Interface mutations in a nanobody designed against a DUF4286 family protein

The target was a DUF4286 family protein from Chitinophagaceae.

Target sequence: MYIVVHHDIADTEDFWASAQRNLPRLPEGGVKRIVNLFPNQSMDKCTCVWEADSIENLDKYLREKVGDSSRESYYQINEATAVGLFG

Starting nanobody, numbered sequentially along the chain: EVQLVESGGGVVQPGGSLRLSCAASGFNLSDYYLYWYRQAAGIERELIASIKTSKSAGYVKSVKGRFTISRDNSENTMYLQMNSLRAEDTGLYYCATDAINDVVTREITHWGQGTLVTVSS

This is the structural model for those sequences.
């Protein structure tokens, strides 16, 4: 499934270092790939699209990798209605 | 019924300290991720401190080394210790929680009402 993630990022240095280190190691733990990564100008917020088996698997992955650096919220994309989903 | 109630805000001089408390009722903080946000006038709320693991906390760079987030599960309360306060720390401070074990319902975030911190001007 495809999942939208919204990050509020407290420790931006830790968060982005973890992303650089871990994204190339995918797939892992039911998380397949990142589809889009859209940080804001100050890099303290990010909206992403991920491909994963479930929101639960993605939340577990992000908790393990970015830990206390951010707060996440999620929703599953309606693939039939979505525009611009690249797969 | 679920509530988060902040307290401990007030007026303080630059260089001073405050300890904010966030008491939870209707649920156990041990089952939740814990956050502090702040909002200055005319600006979006920003995440300033978080605990998502039992071992460490995350902080925005502007408060790191000055602020400490903590929890006391026996008192069902989280805290923000704020030291070396500056004028730019003035704002409304909110506690917030997300459920650890129910990621689908986690979009129902618990928020407090906010407590005002004013560093003297």
């Amino acid at each position: 499934m495809y999942i939208v993630v919204h990050h509020d990022i407290a420790d931006t240095e830790d968060f982005w270092a973890s992303a650089q280190r871990n994204l190339p190691r995918l797939p892992e733990g039911g998380v397949k790939r990142i589809v889009n990564l859209f940080p804001n100008q100050s890099m303290d917020k990010c909206t992403c699209v991920w491909e994963a088996d479930s929101i639960e698997n993605l939340d577990k992955y992000l908790r393990e990798k970015v830990g206390d650096s951010s707060r996440e919220s999620y929703y599953q994309i309606n693939e039939a209605t979505a525009v611009g989903l690249f797969g | 019924e679920v509530q988060l109630v902040e307290s401990g805000g007030g007026v303080v001089q630059p260089g001073g300290s405050l300890r904010l408390s966030c008491a939870a009722s209707g649920f156990n903080l041990s089952d939740y991720y814990l956050y502090w946000y702040r909002q200055a006038a005319g600006i979006e709320r920003e995440l300033i401190a978080s605990i998502k693991t039992s071992k460490s906390a995350g902080y925005v760079k502007s408060v790191k080394g000055r602020f400490t987030i903590s929890r006391d599960n026996s008192e069902n309360t989280m805290y923000l210790q704020m030291n070396s306060l500056r004028a730019e720390d003035t704002g409304l401070y909110y506690c917030a929680t997300d459920a650890i074990n129910d990621v689908v319902t986690r979009e129902i975030t618990h928020w407090g009402q906010g407590t005002l911190v004013t560093v003297s001007s």

All structures and outcomes described here were computed from models of the interface, and none was measured.

1. The first variant changed nanobody Ser56 to Thr in CDR2 and Ile100 to Trp in CDR3. Ser56 had hydrogen-bonded to target Asp68, while Ile100 had grazed target Asp59 and Arg63. The pair was expected to reduce affinity, so the starting design remained the current lead. No reliable binding arrangement emerged. The bulky indole may have crowded Arg63, but the two effects could not be separated.

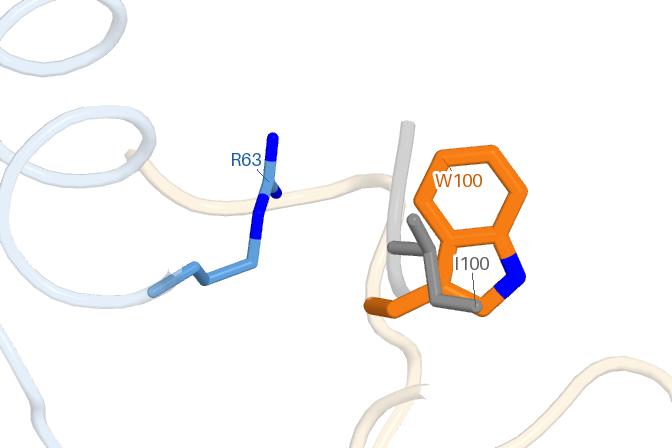
Ile100 to Trp near target Arg63, with the old side chain in gray, the new one in orange and the target in blue. These views use one predicted model apiece and draw its polar contacts as dashes; a bond that most other predictions lack is treated as absent in the text.

2. Thr53 to Asn in CDR2 was combined with Asp98 to Tyr in CDR3. Thr53 had rested against target Asp68 and hydrogen-bonded to it through both backbone and side chain, and Asp98 had formed a salt bridge with target Arg71. Predicted to bind far worse, the variant was discarded. Its placement on the target was uncertain, perhaps because it removed a complementary charge while altering a close polar fit.

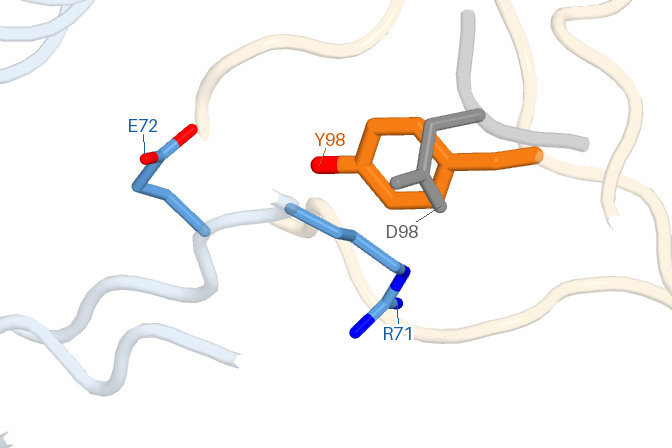
Asp98 to Tyr, shown with target Arg71 and Glu72.

3. A single CDR2 mutation, Lys52 to Arg, followed. The lysine had lain against target Gly67 and Asp68, hydrogen-bonded to the Gly67 and Ser70 backbones and paired with Glu72, while its own backbone bonded to Asp68. The mutation was predicted to be severely damaging and was not kept. No dependable complex was obtained, suggesting that conserving the positive charge was not enough in this sequence background.

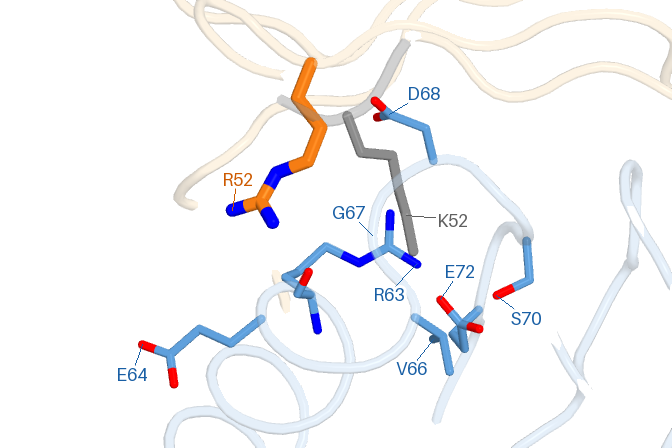
Lys52 to Arg among target Arg63, Gly67, Asp68, Ser70 and Glu72.

4. Tyr33 to Ser in CDR1 was paired with Asp98 to Trp. Tyr33 had both packed against and hydrogen-bonded to target Arg63, and Asp98 had balanced the charge of target Arg71. This combination was expected to hurt binding greatly and was dropped. The nanobody found no well-defined position, plausibly because two target arginines lost partners at once.

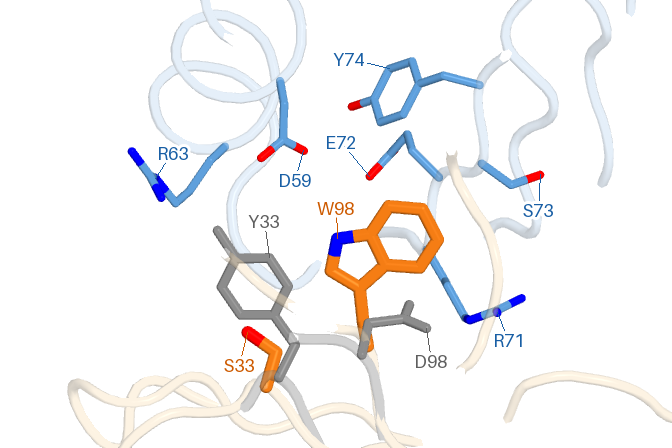
Tyr33 to Ser and Asp98 to Trp, overlaid on the earlier pose, with target Asp59, Arg63, Arg71 and Tyr74.

5. Tyr59 to Lys altered a CDR2 residue that had only brushed target Ala10 and Asp11. It was expected to enhance affinity, and the variant became the current lead. Lys59 lay against target Asp68, and the backbones of nanobody Arg45 and Thr105 gained hydrogen bonds to target Lys45 and Tyr74, respectively. Some contacts disappeared, including the Ser56 bond to target Asp68, and nanobody Glu46 approached the like-charged target Asp44. A flexible, positive side chain probably suited this acidic region better than an aromatic ring.

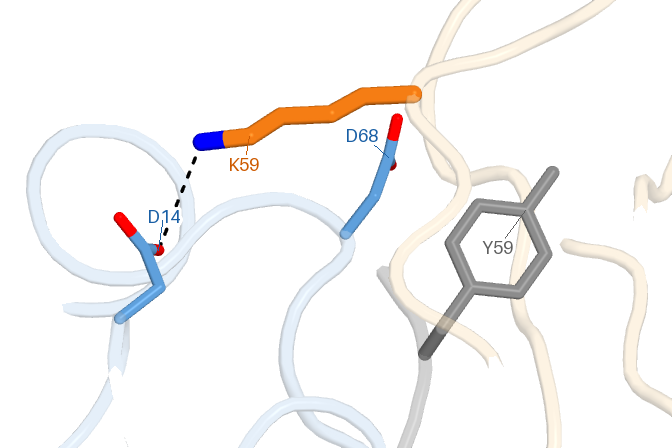
Tyr59 to Lys beside target Asp14 and Asp68, with the previous nanobody overlaid on the new pose.

6. The next variant carried Lys52 to Tyr and, in CDR3, Val104 to Tyr. Lys52 had still engaged the target backbone at Gly67 and Ser70, along with the Glu72 carboxylate, whereas Val104 had made only glancing contact with target Ile55 and Tyr74. Much worse binding was predicted, and the current lead stood. No credible complex was modelled. Losing the charge at position 52 was a likely cause, although added bulk at 104 could have contributed.

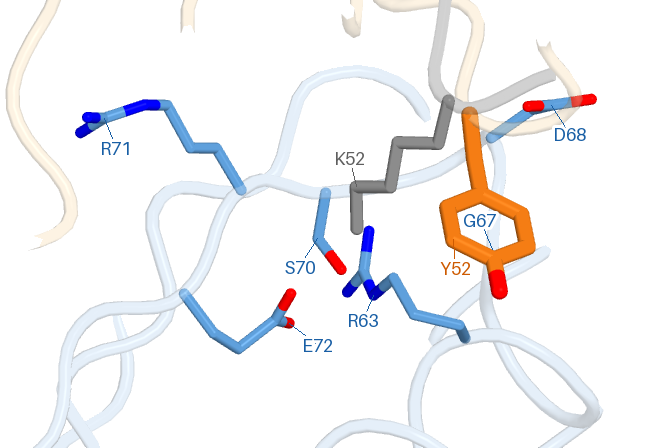
Lys52 to Tyr, with target Gly67, Asp68, Ser70 and Glu72.

7. Ser50 to Asn in CDR2 was introduced alongside Val103 to Tyr in CDR3. Ser50 had hydrogen-bonded to the backbone of target Asp68, and Val103 had sat loosely by target Ile55, Glu56 and Asp59. The mutations were expected to hurt and were set aside. Asn50 bonded to the target Gly67 backbone instead, while nanobody Lys52 lost its hydrogen bonds to target Gly67 and Asp68. Tyr103 made little contact. The longer amide may have competed with Lys52, a cost that a restored bridge from Asp98 to target Arg71 apparently did not offset.

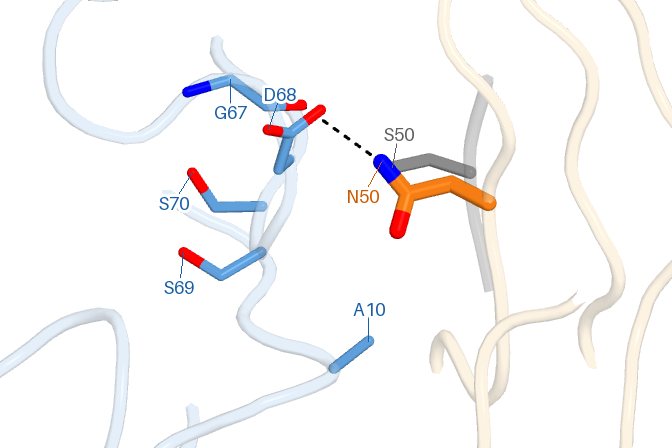
Ser50 to Asn near target Ala10 and the segment from Gly67 to Ser70.

8. Lys52 to Arg was then combined with Val103 to Thr. In the current lead, Lys52 had bonded to target Gly67, Asp68, Ser70 and Glu72, and Val103 had skimmed the target helix around Glu56. The pair was predicted to be advantageous and was carried forward. Arg52 preserved those bonds, added a hydrogen bond to the target Ser70 side chain and leaned on target Arg63. Thr103 settled against target Glu56, Ser50 reached the target Ser70 backbone, and Asp98 regained target Arg71. The guanidinium group probably supported a richer network, but given variant 3, any benefit seemed to depend on Lys59, Thr103 or both.

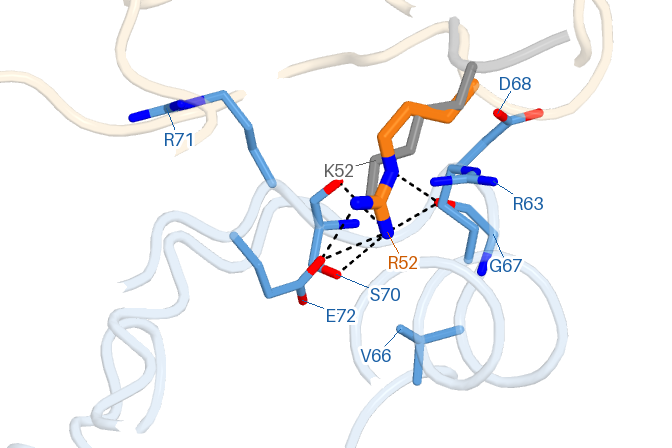
Lys52 to Arg, shown with target Arg63, Gly67, Asp68, Ser70 and Glu72.

9. Lys59 to Tyr restored the original residue at a position that had no persistent target contact in the current lead. The reversion was expected to reduce affinity sharply and was rejected. It left the binding mode unresolved. Direct contacts did not explain this, although longer-range attraction between lysine and the acidic target surface might have mattered.

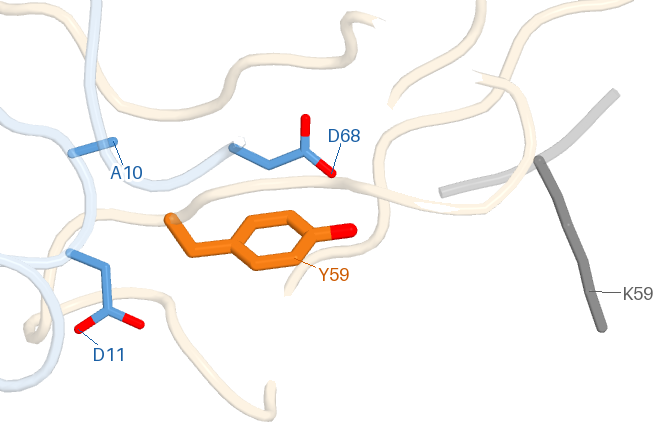
Lys59 to Tyr, overlaid on the earlier pose, near target Ala10, Asp11 and Asp68.

10. Two CDR1 mutations, Tyr33 to Lys and Tyr35 to Leu, were made together. These rings had rested on target Arg63 and Arg71, respectively, with Tyr33 also contributing a hydrogen bond. The variant was predicted to bind far worse and was abandoned. No trustworthy arrangement was found. Lysine may have repelled Arg63, and leucine lacked the flat aromatic face that suits an arginine.

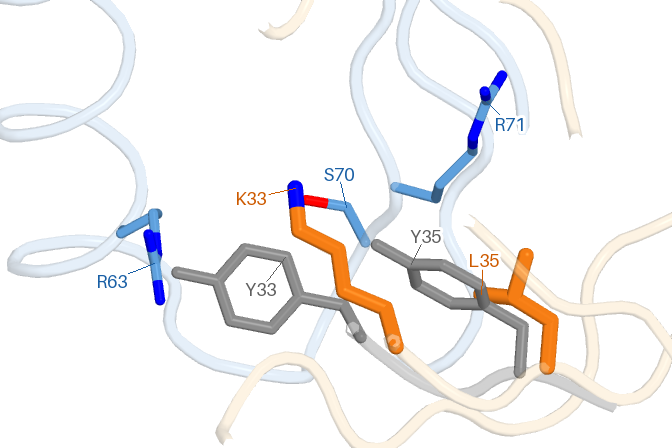
Tyr33 to Lys and Tyr35 to Leu, with target Arg63, Ser70 and Arg71.

11. Tyr35 to Glu, on its own, replaced the ring lying against target Arg71. It was predicted to be highly damaging, leaving the current lead unchanged. Although glutamate could in principle pair with arginine, no convincing complex formed. The site therefore seemed to need aromatic packing more than another negative charge, since nanobody Asp98 already supplied one.

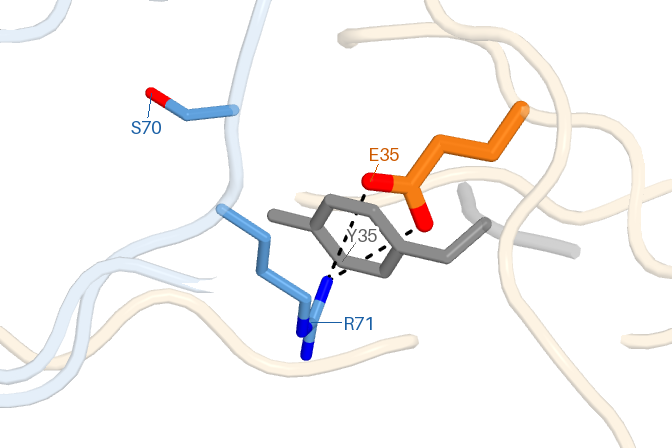
Tyr35 to Glu beside target Ser70 and Arg71.

12. Arg52 to Tyr was accompanied by Ile108 to Glu in CDR3. Arg52 had linked target Arg63, Gly67, Asp68, Ser70 and Glu72, and Ile108 had packed against target Arg71. A large loss of affinity was expected, and neither mutation was retained. Tyr52 still contacted target Gly67 and Asp68 but lacked the salt bridge and side-chain hydrogen bonds, and neighbouring Thr53 lost part of its hold on Asp68. Glu108 found no lasting partner. New contacts elsewhere, including a Tyr35 hydrogen bond to target Arg63, apparently could not compensate.

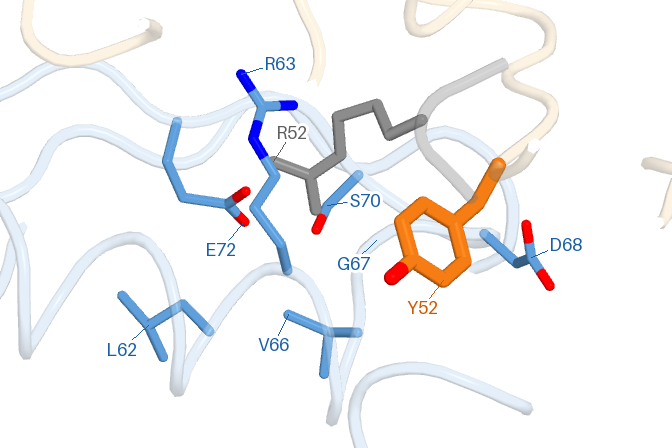
Arg52 to Tyr among target Arg63, Gly67, Asp68, Ser70 and Glu72.

13. Val104 to Ser and Glu107 to Asp both lay in CDR3. Val104 had lightly touched target Ile55 and Tyr74, and Glu107 had just reached target Arg71. Predicted to bind better, this variant became the current lead. Ser104 kept the same faint contacts, and Asp107 grazed target Arg71 and Ser73, so the contacts offered no clear explanation. Small polar residues may have favored the bound shape of the loop.

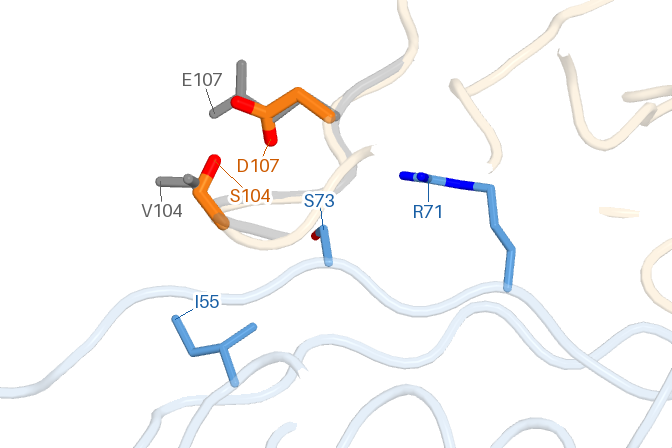
Val104 to Ser and Glu107 to Asp, with target Ile55, Arg71 and Ser73.

14. Tyr33 to His was joined by Ala57 to Tyr in CDR2. Tyr33 had held target Arg63 through packing and a hydrogen bond, while Ala57 had made marginal contact with target Asp68. The pair was expected to reduce affinity and was not adopted. His33 scarcely reached Arg63, Tyr57 had no consistent partner, and Arg52 lost its bond to the target Ser70 side chain. Histidine was probably too short to replace tyrosine, though its effect was not isolated.

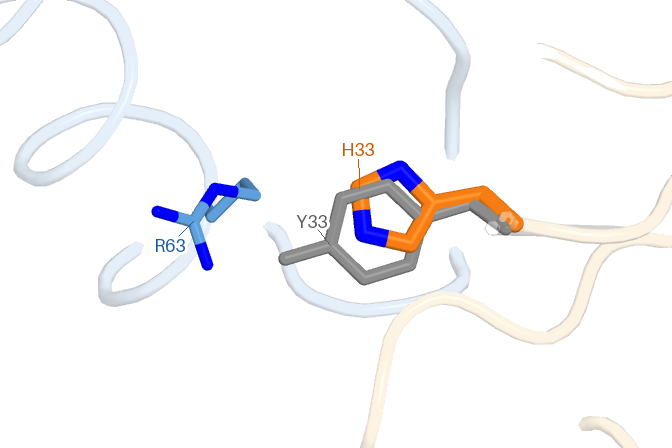
Tyr33 to His next to target Arg63.

15. Thr103 to Lys and Asp107 to Trp were tested together in CDR3. Thr103 had rested on target Glu56, and Asp107 had lain at the edge of target Arg71 and Ser73. The variant was expected to hurt binding substantially and was discarded. Lys103 made no stable contact, whereas Trp107 packed against target Asp59, Ser73 and Tyr74. The nanobody shifted, losing the hydrogen bonds from Thr53 to target Asp68 and from Arg45 to target Lys45. Accommodating the indole may have pulled these residues out of register.

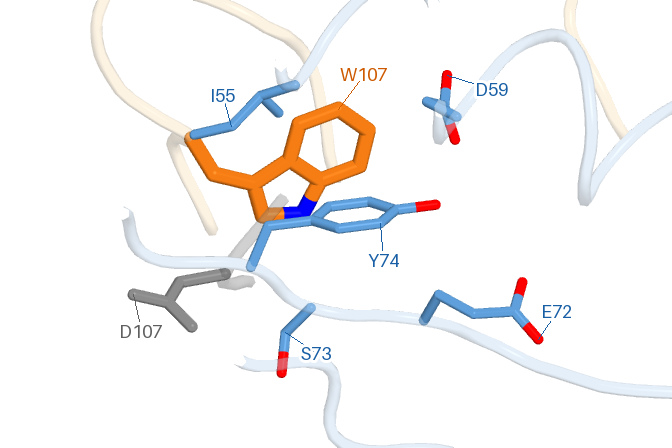
Asp107 to Trp near target Asp59, Ser73 and Tyr74, with the previous nanobody overlaid on the new pose.

16. Lys59 to Tyr and Thr103 to Val restored two starting residues. In the current lead, Lys59 had formed salt bridges with target Asp11 and Asp14 and touched Asp68, while Thr103 had contacted target Glu56. The double reversion was predicted to be strongly damaging and was rejected. No reliable pose remained. As in variants 3 and 9, Arg52 fared poorly alongside Tyr59, which pointed to the importance of the lysine and left the contribution of Thr103 unresolved.

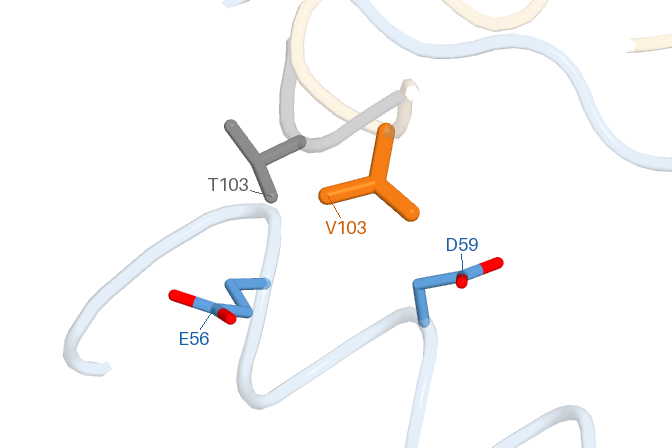
Thr103 to Val, shown with target Glu56 and Asp59.

The best design overall was variant 13, which was predicted to bind far better than the starting nanobody, although its modelled interface was only moderately certain. It carried Lys52 to Arg, Tyr59 to Lys, Val103 to Thr, Val104 to Ser and Glu107 to Asp.

Final sequence: EVQLVESGGGVVQPGGSLRLSCAASGFNLSDYYLYWYRQAAGIERELIASIRTSKSAGKVKSVKGRFTISRDNSENTMYLQMNSLRAEDTGLYYCATDAINDTSTRDITHWGQGTLVTVSS

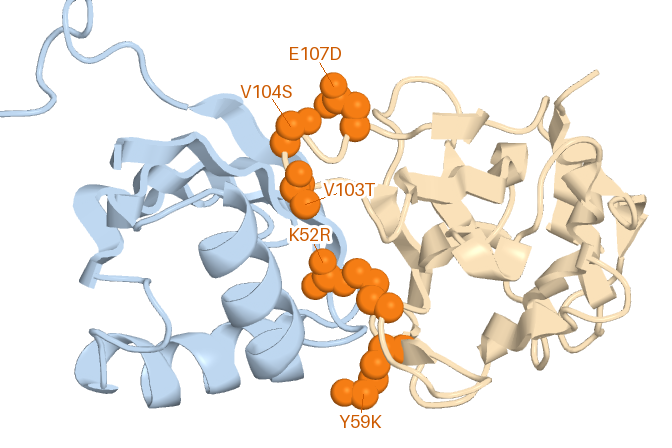
The whole final complex, with the target in pale blue, the nanobody in pale orange and the side chains that differ from the start as orange spheres.

Taken together, the predictions favored a polar, positively charged CDR2 against the target segment from Gly67 to Glu72. Nanobody Ser50 and Thr53 provided short hydroxyl side chains around target Asp68. Position 52 called for a cationic hydrogen-bond donor facing target Glu72, with arginine favored only in the company of Lys59 and Thr103. Lys59, near target Asp11 and Asp14, was the one improvement isolated by single mutations in both directions.

The models also favored surrounding the two target arginines, with nanobody Tyr33 on Arg63, and nanobody Tyr35, Asp98 and Ile108 around Arg71. Framework Tyr37 and Leu47 contacted target Asp8 and Arg71, and nanobody Arg106 paired with target Asp59, but these three positions were never varied. At CDR3 positions 103, 104 and 107, small polar residues were preferred, although the evidence came from paired mutations. The changes to avoid, according to the predictions, were replacing the tyrosines at 33 and 35, even with a complementary charge at 35, placing tyrosine at 52 or 59, and adding large aromatic residues to CDR3, which appeared only in variants expected to bind worse.